Client: I have a nanobody designed against serine acetyltransferase from Gordonibacter pamelaeae.

The target sequence is: MLRKYGLEIPAAATIGGGLYLGHAFNITVNPAAVIGRNCNLHKGVTIGQENRGKRKGAPRIGDRVWIGANSTVVGNVSIGTDVLIAPNSYVNCDVPSHSIVLGSPCKIIPRANATEGYINSRV

The starting design is: QVQLVESGGGSAQPGGSLRLSCAVSGSSFFRLPLGWFRQAPGKQRELVARIGSGNGYTNYADSVKGRFTISRDNGWNTVYLQSNSLKPEDSAVYYCNVDVIDYAELRVEEYWGQGTQVTVSS

A model of the two together, with the target as the first chain:
Amino acid sequence: MLRKYGLEIPAAATIGGGLYLGHAFNITVNPAAVIGRNCNLHKGVTIGQENRGKRKGAPRIGDRVWIGANSTVVGNVSIGTDVLIAPNSYVNCDVPSHSIVLGSPCKIIPRANATEGYINSRV
Amino acid sequence: QVQLVESGGGSAQPGGSLRLSCAVSGSSFFRLPLGWFRQAPGKQRELVARIGSGNGYTNYADSVKGRFTISRDNGWNTVYLQSNSLKPEDSAVYYCNVDVIDYAELRVEEYWGQGTQVTVSS
């Protein structure tokens, strides 16, 4: 019998095809979040809403986004396509397509083909 | 700190084969994607092949598809580029490369090997 992992991915969330859950444990996705195609979420990832201020709302995440372990993406932010979010990152800002993101607060590094070799795309 | 050492270069006749190796030491917490690149005199460095982080990903430049095969040993210490059906235009210095995320400095560091020469006679 498989153990129940702490997965909180509600049916109301809009998620594109090809979602991959790496070591699916303690992953939380807000119901208002939008996640594109071929994204990879890893253990301890939170995709959450912000209740106040300029970023009130939940994230919109593009295609081919790799979100490393224990990272948080929070608020009404837009994450582009082909974005690598390094483990242990706190993302509360818009992220352009073709980026590597790391840190708390996060730093955005432009990078063509940022997720190449990390995502085995199945679009 | 990551160190990359290429080997296996040399001379070949057209239609011949060489097996290039990239020995990786000092690797970080994650198994890293690795790219093989090449640079011919007077030309820009170009991607030849890339192997992923253990997810089955491979990618090849159009000019080498069907002729070159990238693979990794079971111990994750060595990446190979099996280069078959060699042509004079494959002559170049071949380099391997990995990118490592430096969490302390919040940057991406590129590591390159010293290169290994491949020469295919005309």
């Amino acid at each position: 019998m498989l153990r129940k992992y702490g997965l909180e991915i509600p049916a109301a969330a809009t998620i594109g095809g090809g979602l991959y859950l790496g070591h699916a444990f303690n992953i939380t996705v807000n119901p208002a979040a939008v996640i594109g195609r071929n994204c990879n979420l890893h253990k301890g990832v939170t995709i959450g809403q912000e209740n106040r201020g300029k970023r009130k709302g939940a994230p919109r995440i593009g295609d081919r986004v790799w979100i490393g372990a224990n990272s948080t993406v929070v608020g009404n932010v837009s994450i582009g396509t082909d974005v690598l979010i390094a483990p242990n990152s706190y993302v509360n800002c818009d992220v352009p397509s073709h980026s590597i993101v790391l840190g708390s607060p996060c730093k955005i590094i432009p990078r063509a083909n940022a997720t190449e070799g990390y995502i085995n795309s199945r679009v | 700190q990551v160190q990359l050492v290429e080997s296996g270069g040399g001379s070949a006749q057209p239609g011949g084969s060489l097996r290039l190796s990239c020995a990786v030491s000092g690797s970080s917490f994650f198994r890293l994607p690795l790219g093989w690149f090449r640079q011919a005199p007077g030309k820009q460095r170009e991607l030849v092949a890339r192997i992923g982080s253990g997810n089955g990903y491979t990618n090849y430049a159009d000019s080498v598809k069907g002729r070159f095969t990238i693979s990794r040993d079971n111990g994750w210490n060595t990446v190979y580029l099996q280069s078959n059906s060699l042509k004079p235009e494959d002559s170049a210095v071949y380099y391997c490369n990995v990118d490592v995320i430096d969490y302390a400095e919040l940057r991406v560091e590129e590591y390159w090997g010293q290169g290994t020469q491949v020469t295919v006679s005309s």

How does it sit?

Consultant: Structures and outcomes here are all computed, so prediction rather than experiment settles each ranking. Numbering runs sequentially along each chain, not by an antibody scheme.

The binder's CDR3 lies across two target strands, with Ile101 and Leu106 against target Leu102, and Val108 against target Ile100. Binder Tyr103 and CDR1's Phe30 meet target Pro87. A target loop supplies the polar partners: its Arg111 pairs with binder Asp99, and its Glu116 with Arg50, Tyr57 and Asn59 of CDR2.

Client: The first trial replaces one binder residue, p.Ser53Ala. What happens?

Consultant: It ranks lower than the start. Ser53, in CDR2, only grazes target Gly117 and Tyr118, yet with alanine the binder has no reliable placement. The hydroxyl may matter, though such faint contacts hardly explain the loss.

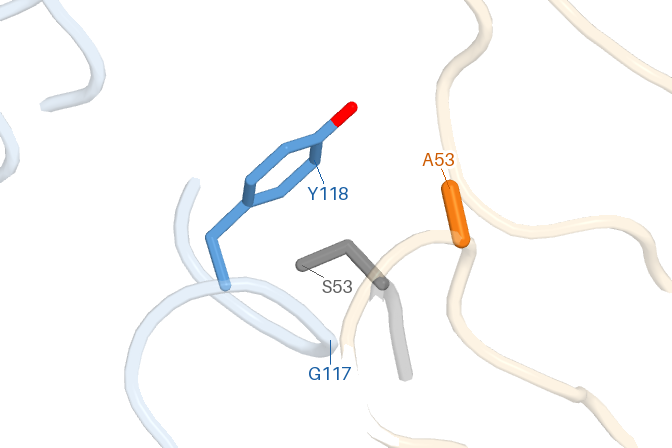
p.Ser53Ala beside target Gly117 and Tyr118, with the old side chain gray, the new one orange and target residues blue. These views use one predicted model apiece and draw its polar contacts as dashes; only those that persist from model to model count as bonds in the text.

Client: What about p.Tyr57Phe?

Consultant: That is expected to hurt. Tyr57 hydrogen-bonds to target Glu116 and rests against it and Gly117. Phenylalanine keeps the ring without the hydroxyl, and the pose becomes uncertain, suggesting that the polar tip helps in this arrangement.

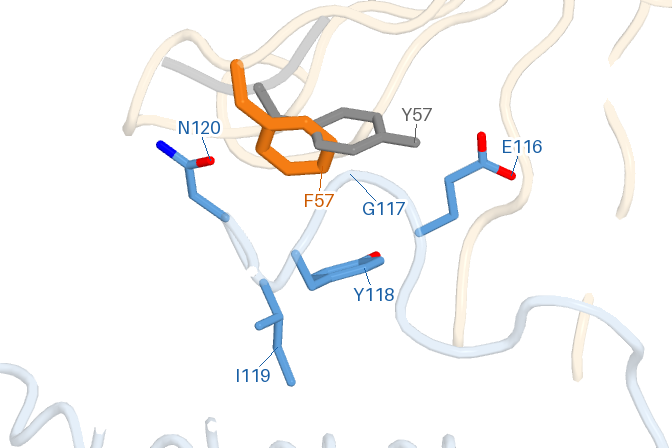
p.Tyr57Phe laid onto the earlier pose, near target Glu116, Gly117 and Tyr118.

Client: And p.Tyr103His/p.Arg107Tyr/p.Val108Ile together?

Consultant: A predicted loss. In CDR3, Tyr103 covers target Ala86 and Pro87, Arg107 brushes target Leu102 and Ile109, and Val108 meets target Ile100. The variant has no dependable pose, and this trial cannot separate the three replacements.

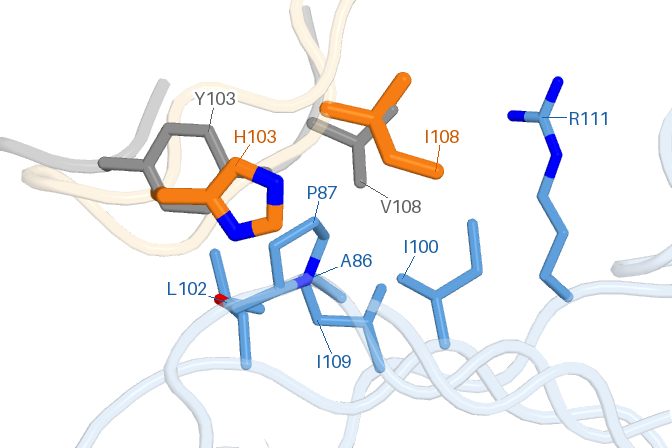
p.Tyr103His and p.Val108Ile laid onto the earlier pose, with target Ala86, Pro87, Ile100 and Ile109.

Client: How does p.Asp99Glu fare?

Consultant: It ranks about the same. Glutamate is one carbon longer and keeps the salt bridge to target Arg111, while binder Tyr103 loses touch with target Pro87. Either acid seems to serve here, and the starting design stays.

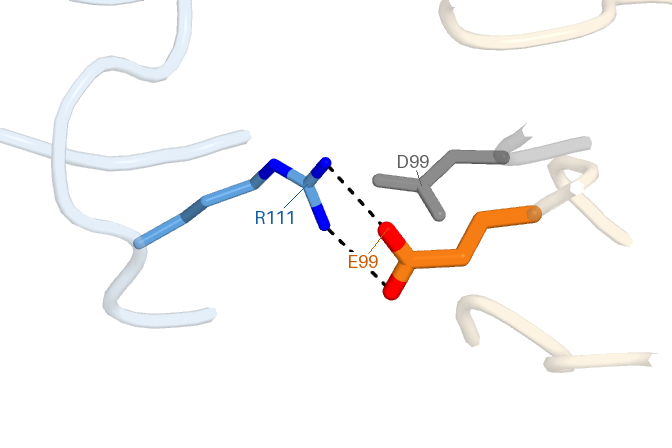
p.Asp99Glu beside target Arg111.

Client: What does p.Tyr57His do?

Consultant: Predicted affinity decreases, and no clear pose emerges. Histidine can form hydrogen bonds but is shorter than tyrosine, so it may not reproduce the contacts with target Glu116 and Gly117.

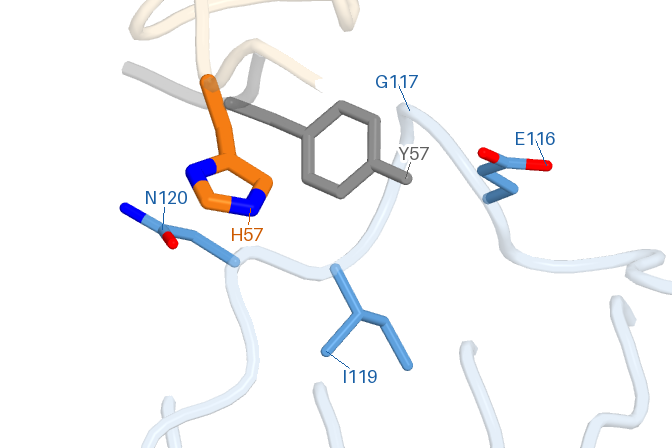
p.Tyr57His laid onto the earlier pose, near target Glu116 and Gly117.

Client: And p.Arg107Tyr alone?

Consultant: It is predicted to impair binding. Arg107 has only marginal contact with target Leu102 and Ile109, which leaves unexplained why tyrosine unsettles the pose. This replacement could account for the earlier triple's loss, though that does not clear the other two.

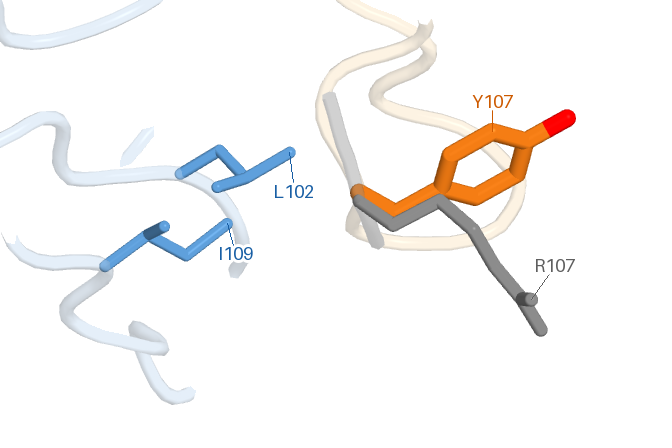
p.Arg107Tyr near target Leu102 and Ile109.

Client: How about p.Phe30Trp/p.Tyr57Arg/p.Asn59Asp?

Consultant: The combination ranks lower, without a trustworthy pose. It enlarges the ring lying on target Pro87 and changes two hydrogen-bond partners of target Glu116. Aspartate might repel that glutamate, but no single replacement can be blamed.

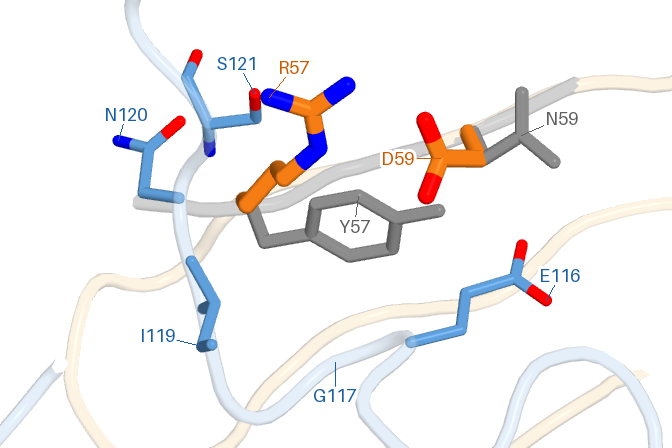
p.Tyr57Arg and p.Asn59Asp laid onto the earlier pose, near target Glu116 and Gly117.

Client: What comes of p.Gly56Arg?

Consultant: A predicted loss, with the binder's position left uncertain. Gly56 has no lasting target contact to lose. Glycine allows backbone shapes that other residues resist, so CDR2 may depend on it indirectly.

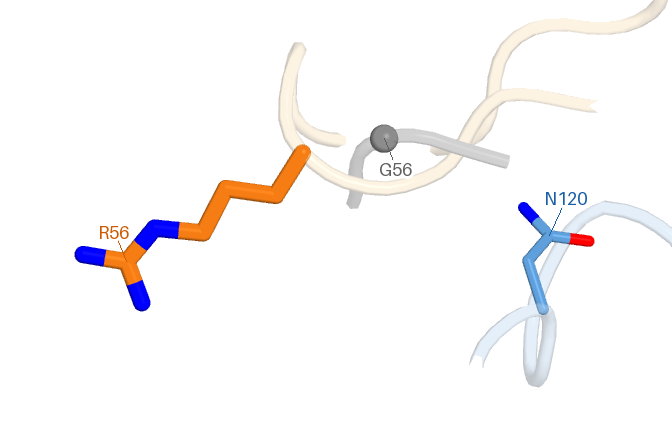
p.Gly56Arg near target Asn120.

Client: Does p.Pro33Gln change anything?

Consultant: It is expected to hurt. Pro33, in CDR1, sits against target Tyr118, and with glutamine no convincing pose appears. Glutamine may compensate poorly for that contact, which need not mean that only proline fits.

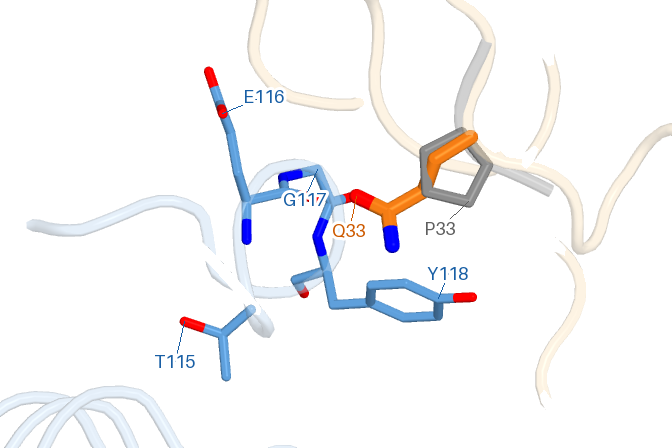
p.Pro33Gln laid onto the earlier pose, near target Glu116, Gly117 and Tyr118.

Client: What about p.Ile101Tyr?

Consultant: Predicted affinity decreases. Ile101 makes a nonpolar contact with target Leu102, whereas the tyrosine variant cannot be placed reliably. A large ring with a polar tip may fit this strand surface less well than a compact aliphatic group.

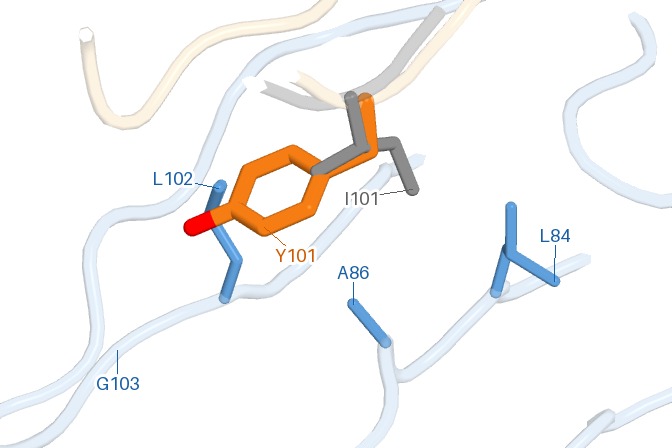
p.Ile101Tyr laid onto the earlier pose, among target Leu84, Ala86, Leu102 and Gly103.

Client: And p.Gly52Ser?

Consultant: It ranks lower. Gly52, in CDR2, just skims target Gly117, and serine leaves the pose in doubt. The contacts offer no clear reason.

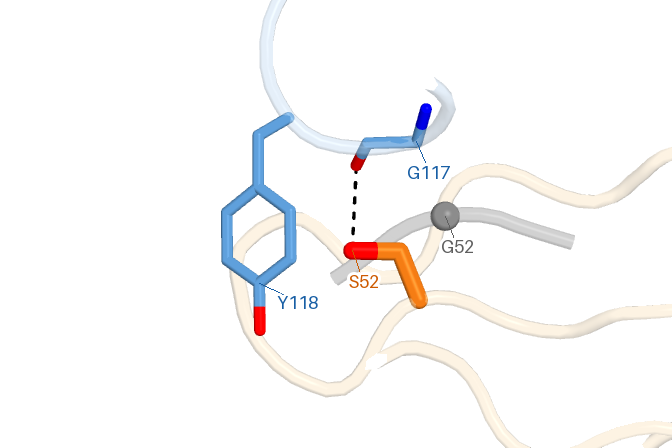
p.Gly52Ser beside target Gly117 and Tyr118.

Client: How does p.Ser53Arg compare?

Consultant: It is predicted to impair binding, and gives no settled pose. Both alanine and arginine lose here, so the spot beside target Gly117 and Tyr118 may prefer something both small and polar. The best design so far is still the starting one.

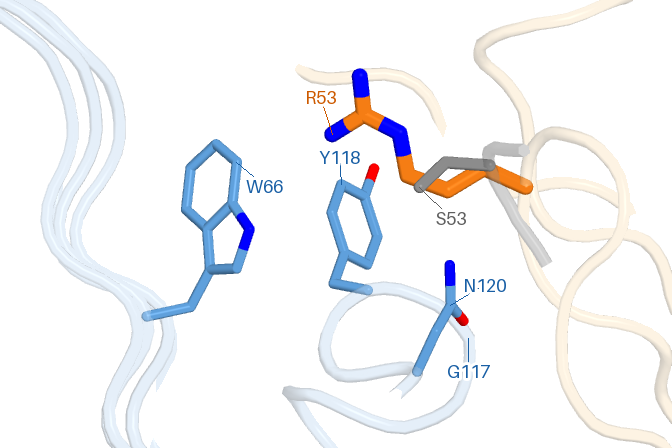
p.Ser53Arg near target Trp66, Gly117 and Tyr118.

Client: What does p.Leu106Arg do?

Consultant: Predicted affinity increases. Leu106 leans on target Leu102 and makes a backbone hydrogen bond to target Lys107. Arginine keeps that bond, lies along Lys107 and adds a hydrogen bond to the backbone of target Pro105. Its long chain and hydrogen-donating tip plausibly suit this strand edge, despite the positive lysine. This becomes the best design so far.

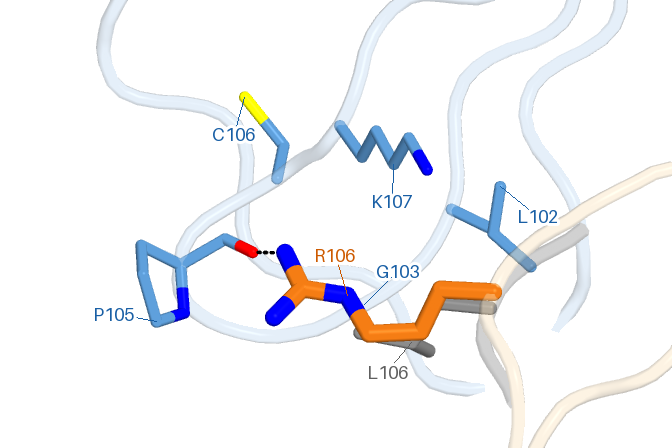
p.Leu106Arg with target Leu102, Pro105 and Lys107.

Client: On that design, what about p.Leu32Gly/p.Ser53Arg/p.Arg106Gln?

Consultant: A large predicted loss, with no credible pose. Here Leu32 touches target Ile100 and Arg111, Ser53 hydrogen-bonds to target Tyr118, and Arg106 engages target Pro105 and Lys107. All three CDRs are disturbed at once. The replacement at 53 already ranks lower alone on the starting design, but each one's share is unknown.

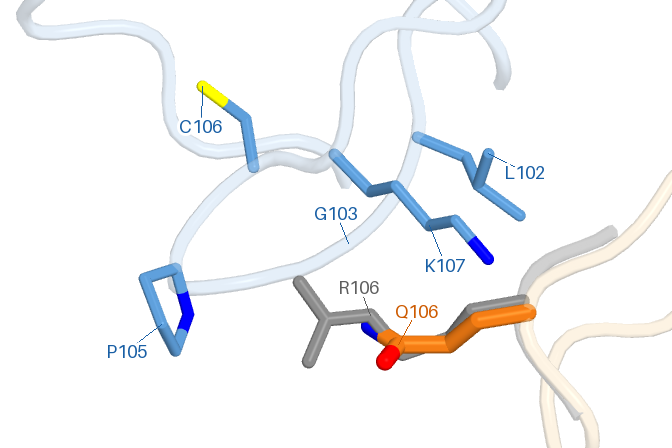
p.Arg106Gln with target Leu102, Pro105 and Lys107.

Client: And p.Pro33Arg/p.Gly52Phe/p.Val108Ile?

Consultant: Together they are expected to help, and all three join Arg106 in the best design so far. Phe52 lies against target Glu116 and Gly117, where glycine hardly reached. Ile108 touches target Ile100, Ile109 and Arg111, whereas valine in the preceding design meets only Ile109. Binder Leu32 also gains a backbone hydrogen bond to target Tyr118.

There are costs. Arg33 gives up proline's contact with target Tyr118 and puts a positive charge near target Arg111, which Leu32 no longer touches. Binder Arg50 and Tyr57 lose their salt bridge and hydrogen bond to target Glu116. Broader packing may outweigh all this, but no replacement earns individual credit.

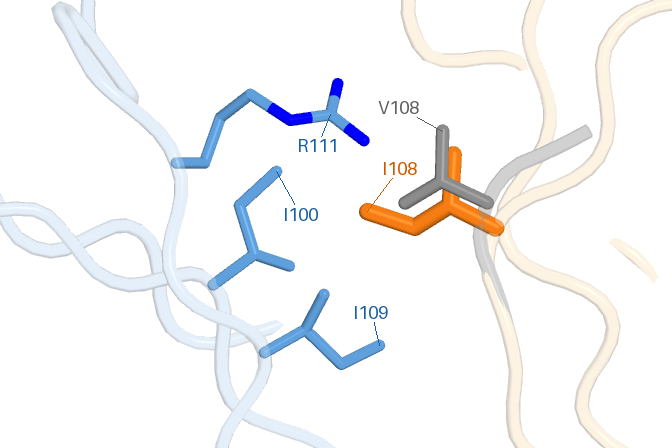
p.Val108Ile with target Ile100, Ile109 and Arg111.

Client: What does p.Asp99Glu do in this setting?

Consultant: It ranks higher and is carried forward. Asp99 now has no steady target contact, and glutamate restores the salt bridge to target Arg111. Its extra reach probably matters now, whereas in the starting design aspartate already makes the bridge.

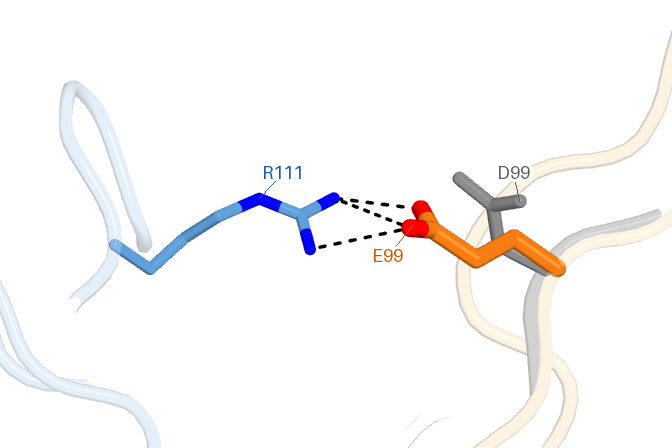
p.Asp99Glu beside target Arg111.

Client: And p.Phe29Tyr?

Consultant: The predicted ranking is essentially unchanged. Neither ring at this CDR1 position keeps contact with the target, so the added hydroxyl seems to have little to do. Phe29 stays.

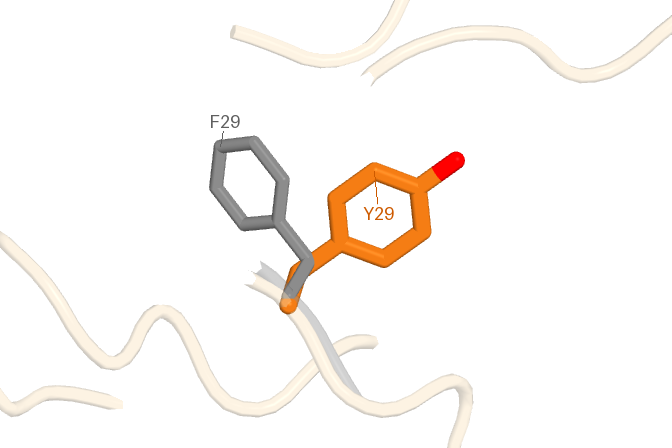
p.Phe29Tyr, with no target residue close enough to draw.

Client: Which design is best overall?

Consultant: The one carrying p.Pro33Arg/p.Gly52Phe/p.Asp99Glu/p.Leu106Arg/p.Val108Ile. It ranks far higher than the start, although its predicted interface is only moderately confident.

Its sequence is: QVQLVESGGGSAQPGGSLRLSCAVSGSSFFRLRLGWFRQAPGKQRELVARIFSGNGYTNYADSVKGRFTISRDNGWNTVYLQSNSLKPEDSAVYYCNVEVIDYAERRIEEYWGQGTQVTVSS

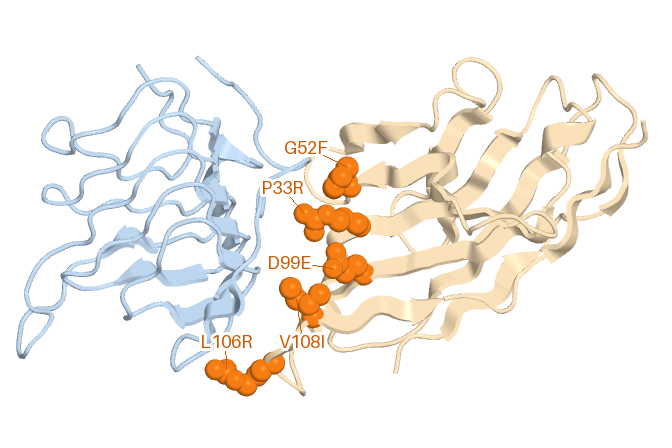
The whole final complex, with the target pale blue, the binder pale orange and side chains that differ from the start as orange spheres.

Client: So what does this target want from a binder?

Consultant: The predictions favor aliphatic side chains over the target's strands: binder Leu32 on Leu84, Ile101 on Ile100 and Leu102, and Ile108 on Ile100 and Ile109. Aromatic rings cover the neighboring surface, with binder Phe30 on target Trp66, Pro87 and Tyr118, Tyr103 at target Ala86 and Pro87, and Phe52 and Tyr57 along the target's Glu116 to Tyr118 stretch.

Among polar contacts, they favor arginine at binder position 106 to reach the backbone of target Pro105, an acid at 99 long enough to meet target Arg111, and serine at 53 to hydrogen-bond with target Tyr118. Those two replacements at 106 and 99 have the clearest support. Phe52, Ile108 and Arg33 are supported only as a group, and Arg33 still faces a like charge.

On the starting design, the predictions argue against replacing binder Ser53, Gly56 or Tyr57 with the residues tried, and against tyrosine at 101 or 107, glutamine at 33 and serine at 52. They also caution against treating a lightly touching position as free, or assuming that a replacement behaves the same once its neighbors change.